Side-chain swaps in a minibinder against a DUF1517 protein

The surface in question is a set of strands and neighbouring helices, mixing hydrophobic and charged side chains, on a DUF1517 domain-containing protein from green plants. Every structure and every effect on binding described here came from computation, not experiment.

Target sequence: MLALAASNALRNATGRGGFGDGLSAGGDSISVVKIQVGLLGSARALQKDLERIADKADTSSPDGLHFVLSETALALLRNPEYCVYGYAASKVCRGPEQAEETFNDYSIDERGKFEKETLVNVNARRRAETVGVDPAADTNDYILVTIIAAADGGVKMPDITDANDLKTALKRLGAVRVEALQAVEVLWTPQEDGDVLTQTELLRDYPILVNL

Starting binder, 72 residues: RRRRMMVFRAFRDPDGDFWQFTLSEDDDDDVVVDLKVSLNEDSDPETVRRDLARFRREAEEWAELMRRRRRR

In silico complex, binder last:
């Protein structure tokens, strides 16, 4: 399970690789953050940029983690017209055990949404696309991007109430220093060009999103 | 064309080793798993073997979830 591998790495990184030789973030704080952005489905060029970012980061190093995080945040910041829903959460944890628990909670929540979507909505989505128009006025399609990151220090996210709050959150995320970054997870849905995520499906599966 | 990425995950373990996987879908709707590990020279081989086996299993569990979506 992804959460188990990330949890083990977080727990041990602060005990071994993060010793206080100038790479520590001061004290034993580790922050875990989650940002979710609902994009208009017309943002296909942005989606391709995100895919390119991950492909270019195939060199396995701390720089690779930072490259994915910073470039993803920048790509979203450069395309605010496509960012129509937002959510952010964070916790400043006292040590690696609490950070591990928090990262697992965020990751497990997102995996649970994938499992639920698979069981309940697959046939309905295919039929709505085939018919072309849902009488309930779900005429747009959406892409959801979820970013989860763990970093040394006290990185907090604002409550998202508007586009400026999302911009602030993305800037804080992109400002995380390479030596502080411990883990990154990025999820995309839907992943296929022919699939749609309707507004109804988006808000049903992600009720915490705020309209920007 | 390019594969569509569905999941990217990367982390640094306490030995400084770097772990990454990507789940993507190719043009035939097959789920492709790509694993990368960058090991330093001081990594313990038995720990690496155990962690690699666990990491592969986790990536395949995600891949199986994605494949079930396709069969529906």
């Amino acid at each position: 399970m992804l959460a188990l591998a990330a949890s083990n790495a977080l727990r041990n990184a602060t005990g071994r690789g993060g010793f206080g030789d100038g790479l520590s973030a001061g004290g034993d704080s580790i922050s875990v953050v989650k940002i979710q952005v609902g994009l208009l489905g017309s943002a296909r060029a942005l989606q391709k940029d995100l895919e390119r970012i991950a492909d270019k980061a195939d060199t396995s190093s701390p720089d690779g983690l930072h490259f994915v995080l910073s470039e993803t945040a920048l790509a979203l910041l450069r395309n605010p017209e496509y960012c129509v829903y937002g959510y952010a959460a964070s916790k400043v944890c006292r040590g690696p055990e609490q950070a591990e628990e928090t990262f697992n909670d965020y990751s497990i929540d997102e995996r649970g949404k994938f499992e639920k979507e698979t069981l309940v909505n697959v046939n309905a989505r295919r039929r709505a696309e085939t018919v072309g128009v849902d009488p309930a006025a779900d005429t747009n399609d959406y892409i959801l991007v979820t970013i989860i990151a763990a970093a040394d220090g006290g990185v907090k996210m604002p409550d998202i109430t508007d586009a400026n709050d999302l911009k602030t959150a993305l800037k804080r995320l992109g400002a995380v220093r390479v030596e502080a970054l411990q883990a990154v997870e990025v999820l995309w849905t839907p992943q296929e060009d022919g699939d749609v995520l309707t507004q109804t499906e988006l808000l049903r599966d992600y009720p915490i999103l705020v309209n920007l | 064309r390019r594969r569509r990425m569905m999941v990217f995950r990367a982390f640094r373990d306490p030995d400084g080793d770097f772990w990454q996987f990507t789940l993507s879908e190719d043009d035939d709707d097959d789920v492709v798993v790509d694993l990368k590990v960058s090991l330093n020279e001081d990594s313990d081989p038995e720990t690496v073997r155990r962690d690699l086996a666990r990491f592969r299993r986790e990536a395949e569990e995600w891949a199986e979830l994605m494949r079930r979506r396709r069969r529906r």

The first design made the swap L65E in the binder's helix. The starting binder had no reliably placed complex, so the leucine had no known partners. The swap appeared neutral for predicted binding. The placement stayed uncertain, and the start remained the best design so far.

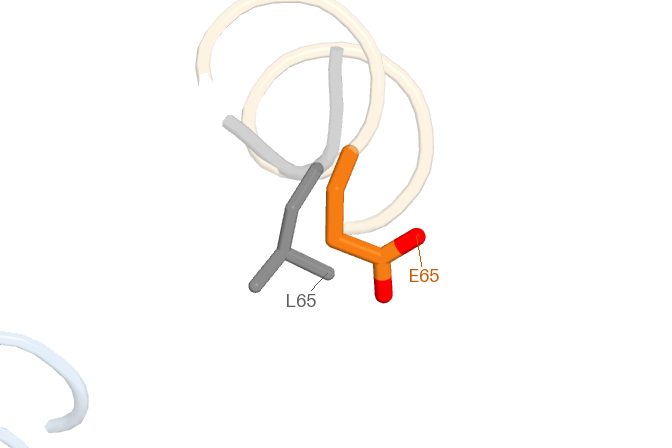
L65E, with the old binder overlaid on the new pose and no target residue near enough to draw; close-ups show old side chains in gray, new ones in orange and target residues in blue. Dashes in these pictures mark polar contacts in a single prediction; the text follows the consensus of the predictions, so the two can differ.

R9E reversed a charge on the binder's first strand, where the arginine's partners were likewise unknown. Predicted affinity declined from the best design so far. With neither version convincingly docked, no contact could explain it.

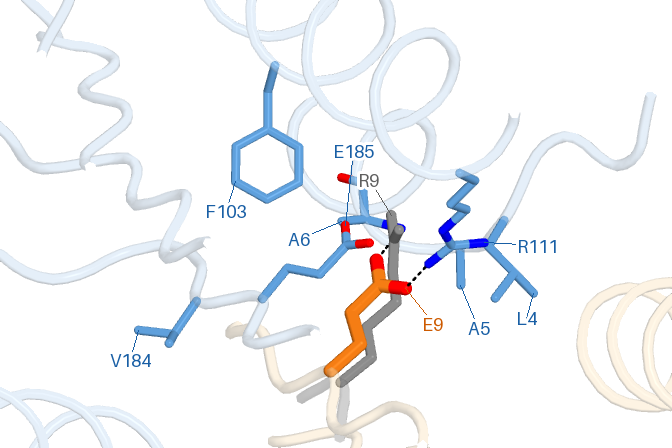
R9E, with target residues including F103, R111 and E185.

F18N replaced a second-strand aromatic ring, also without assignable contacts, with a small polar amide. In a word, the prediction was worse. No dependable pose emerged, though losing hydrophobic surface may have mattered.

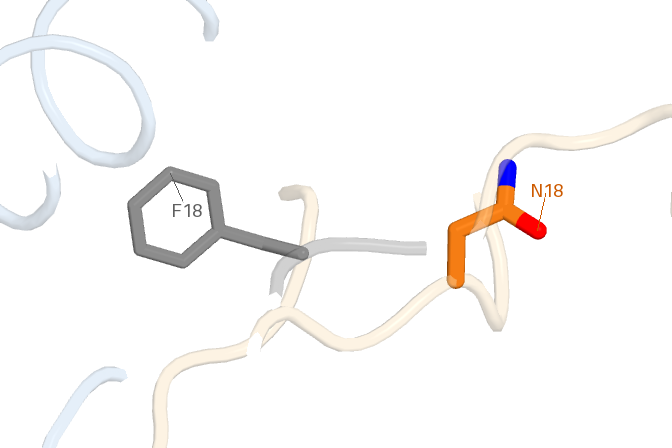
F18N, with the old binder overlaid on the new pose and no target residue within drawing range.

R12Y exchanged a first-strand arginine with no established partners for a bulky aromatic. The modelled grip loosened. The complex was still too uncertain to show why.

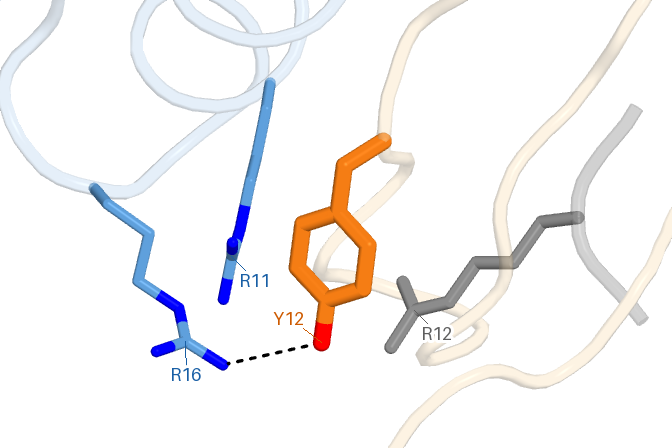
R12Y near target R11 and R16, with the old binder overlaid on the new pose.

Q20N shortened a second-strand glutamine, its contacts unknown, by one carbon. The swap left predicted affinity about where it was, and the binder still had no settled position.

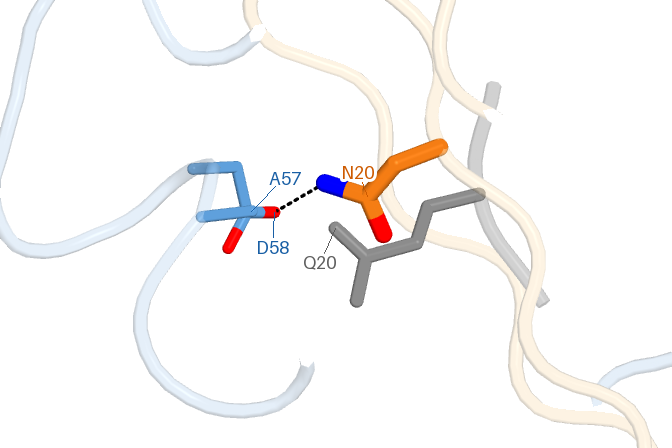
Q20N beside target A57 and D58.

F8L traded a first-strand ring with no defined partners for a smaller hydrophobe. It appeared to make little difference to computed binding. Without a trustworthy pose, that said little about what the position preferred.

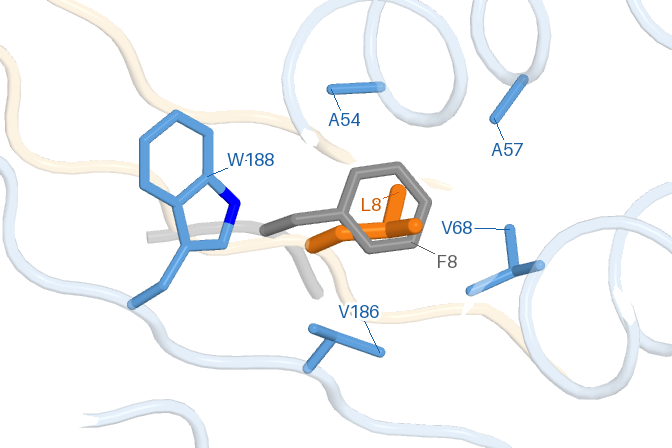
F8L, with target residues including V68, V186 and W188.

A10Y put a large ring in place of a first-strand methyl group whose surroundings were unresolved. Predicted affinity fell below that of the start. Crowding was conceivable, but there were no reliable contacts to confirm it.

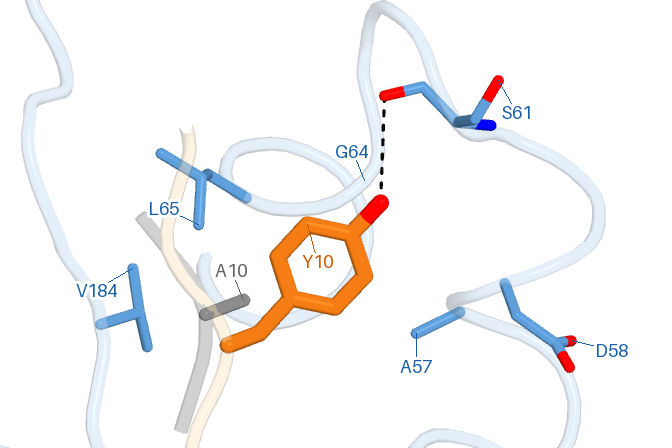
A10Y, with target residues including S61, L65 and V184.

R3K kept the positive charge in the binder's opening loop, where the arginine had no known contacts. I'd sum up the prediction as neutral. The lysine only grazed target E51, and none of the swaps to this point was kept.

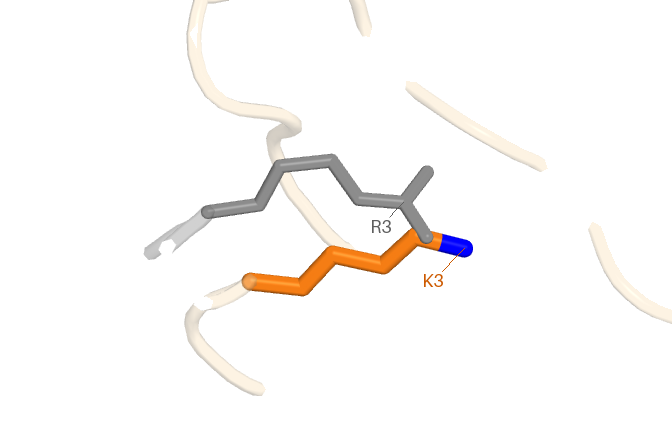
R3K, with no target residue close enough to draw.

R12Q gave the unplaced first-strand arginine a shorter, uncharged replacement. The modelled grip tightened greatly, making this the best design so far. The binder now had a defined pose, with Q12 forming backbone-to-backbone hydrogen bonds to target A5 and Q182. Those bonds do not require glutamine, so my inference is that a modest, neutral side chain let the strand settle where arginine and tyrosine did not.

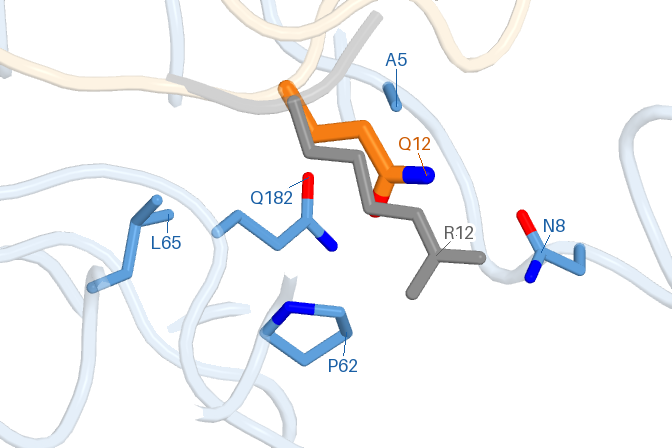
R12Q, with target residues including A5, N8 and Q182.

F18Y, made on that new background, added a hydroxyl to a ring that lay against target T59, S60, S61, P62 and L65. The swap compromised predicted affinity. Tyrosine touched only target G64 and L65, while binder A10 lost its packing and binder Q20 its hydrogen bond to target T59. Together with F18N, this suggested that the spot suits a wholly nonpolar ring.

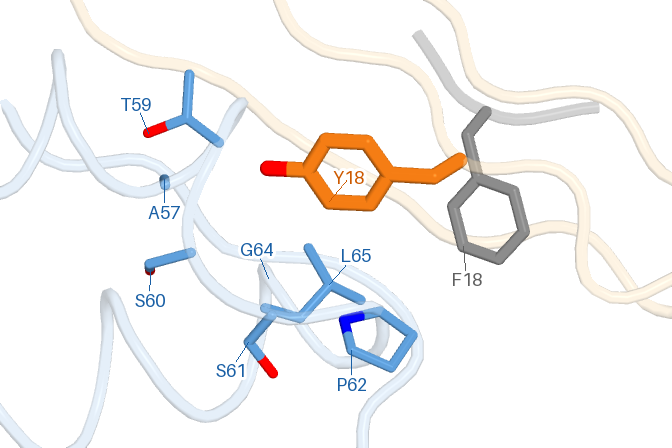
F18Y, with target residues including T59, P62, G64 and L65.

L65V shortened the binder's helix leucine, which rested on target R111, F114 and E115. It appeared to boost computed binding and was carried forward. Valine kept R111 and E115 but left F114, and binder R3 gained a salt bridge to target E201 and a hydrogen bond to the backbone of target V196. Less bulk may have let the binder seat more comfortably.

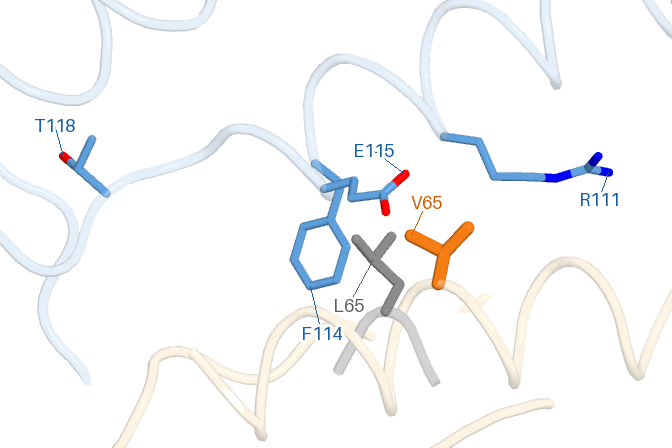
L65V facing target R111, F114, E115 and T118.

E58R reversed the charge of a helix glutamate that formed a salt bridge with target R111, and both packed against target M1 and hydrogen-bonded to its backbone. Predicted affinity dropped sharply from the best design so far. The arginine found no lasting partner, the pose shifted, and binder W62 lost its hydrogen bond to target S107. Turning an attraction to R111 into repulsion was the likely cause.

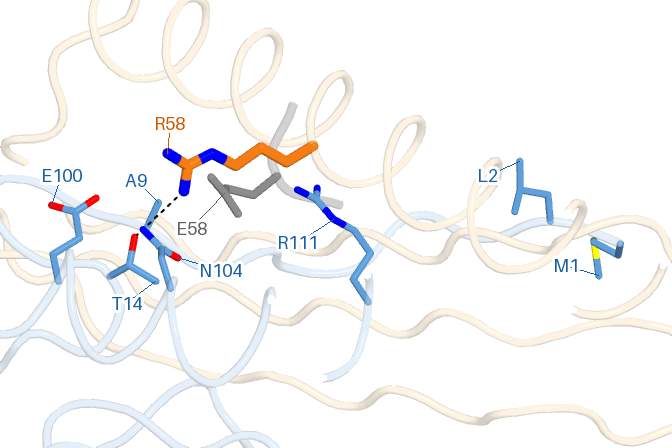
E58R, with target residues including M1, L2 and R111.

G16I placed a branched side chain on the second strand, at a glycine that made no consistent contact with the target. The prediction came out far worse. Isoleucine made none either, but the binder moved and its R3 lost a salt bridge to target E117. Local contacts did not explain this; perhaps the fold needed a backbone shape that glycine adopts easily.

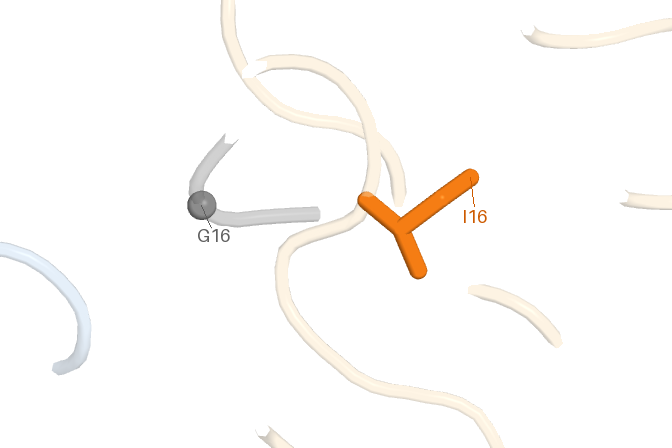
G16I, with the old binder overlaid on the new pose and no target residue near enough to show.

R4K altered a first-strand arginine that had a salt bridge to target E192, packing against Q191, and backbone hydrogen bonds with T189, Q191 and D195. The modelled grip neither tightened nor loosened, so arginine stayed. Lysine reproduced all those contacts despite some reshuffling elsewhere, suggesting that either positive side chain would serve.

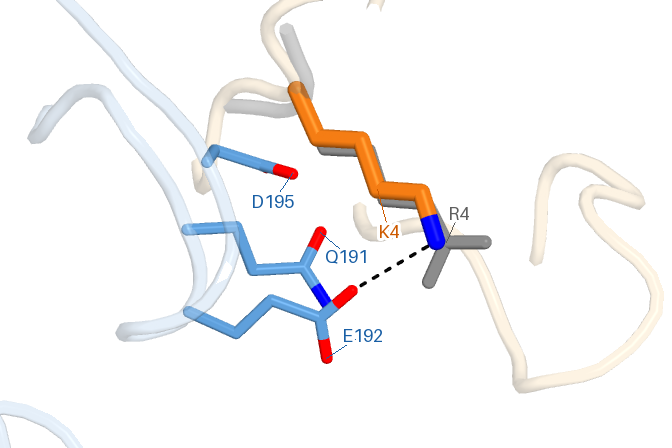
R4K alongside target Q191, E192 and D195.

V65A trimmed the binder's valine, which sat against target R111 and E115, to a methyl group. The swap raised predicted affinity and gave a new best design so far. Alanine kept both partners and the pose shifted, bringing binder M5 and F8 onto target W188 while binder R3 gave up several contacts. The trend from leucine through valine to alanine suggested that this part of the helix needed clearance more than hydrophobic bulk.

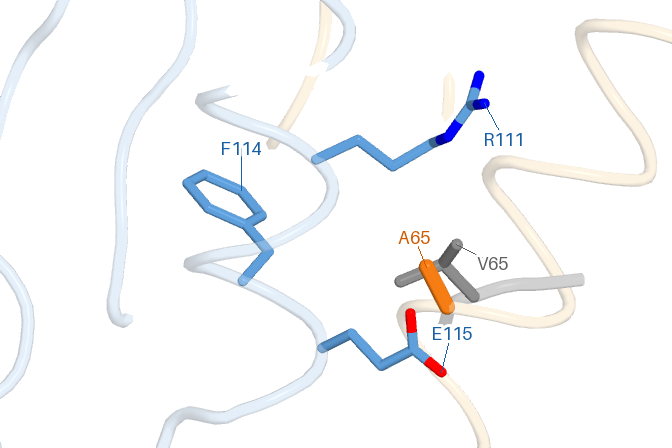
V65A facing target R111, F114 and E115.

E25F put an aromatic ring in place of a second-strand glutamate that hydrogen-bonded to target Q191. It appeared to weaken predicted binding and was not kept. A backbone hydrogen bond still linked the position to Q191, but the pose moved, and binder M5 came off target W188 and binder M6 off Q191. The glutamate's polar side chain had probably helped hold that arrangement.

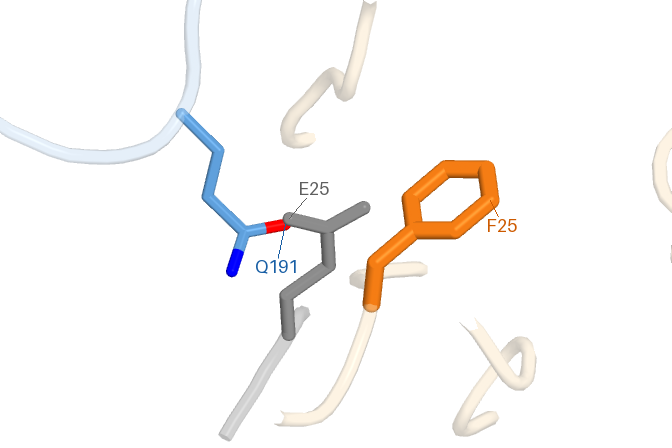
E25F next to target Q191.

The best design overall carried R12Q and L65A, the latter reached by way of valine. It had a confidently modelled interface and far better predicted binding than the start.

Final binder: RRRRMMVFRAFQDPDGDFWQFTLSEDDDDDVVVDLKVSLNEDSDPETVRRDLARFRREAEEWAEAMRRRRRR

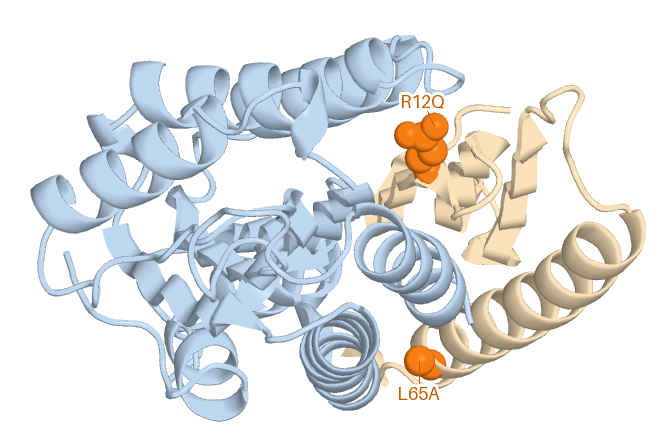
The final complex, with the target pale blue, the binder pale orange and the side chains that differ from the start as orange spheres.

For this target, the predictions favor a binder that pairs backbones along the target's strands. Binder M6, F8, A10 and Q12 paired with target W188, V186, V184 and Q182, and the binder's R70 and R72 paired along target E117, L119 and N121. Hydrophobic packing accompanied this: binder F8 against target V68 and W188, F18 against the T59 to L65 stretch, and W62 against F114 and L187. Salt bridges joined binder R4 to target E192 and binder R9 to target E185, with more from the arginine-rich tail. W62 and that tail were never varied, so their importance is inferred from contacts alone.

On the binder, the predictions favor a modest neutral residue at 12, alanine at 65, phenylalanine at 18, glycine at 16, glutamate at 25 and 58, and either arginine or lysine at 4. They argue against a positive charge at 58, bulk at 16 or 65, a polar group at 18, and an aromatic ring at 12 or 25. Glutamate at 9 and tyrosine at 10 also fared poorly, though both were tried before the binder had a dependable pose.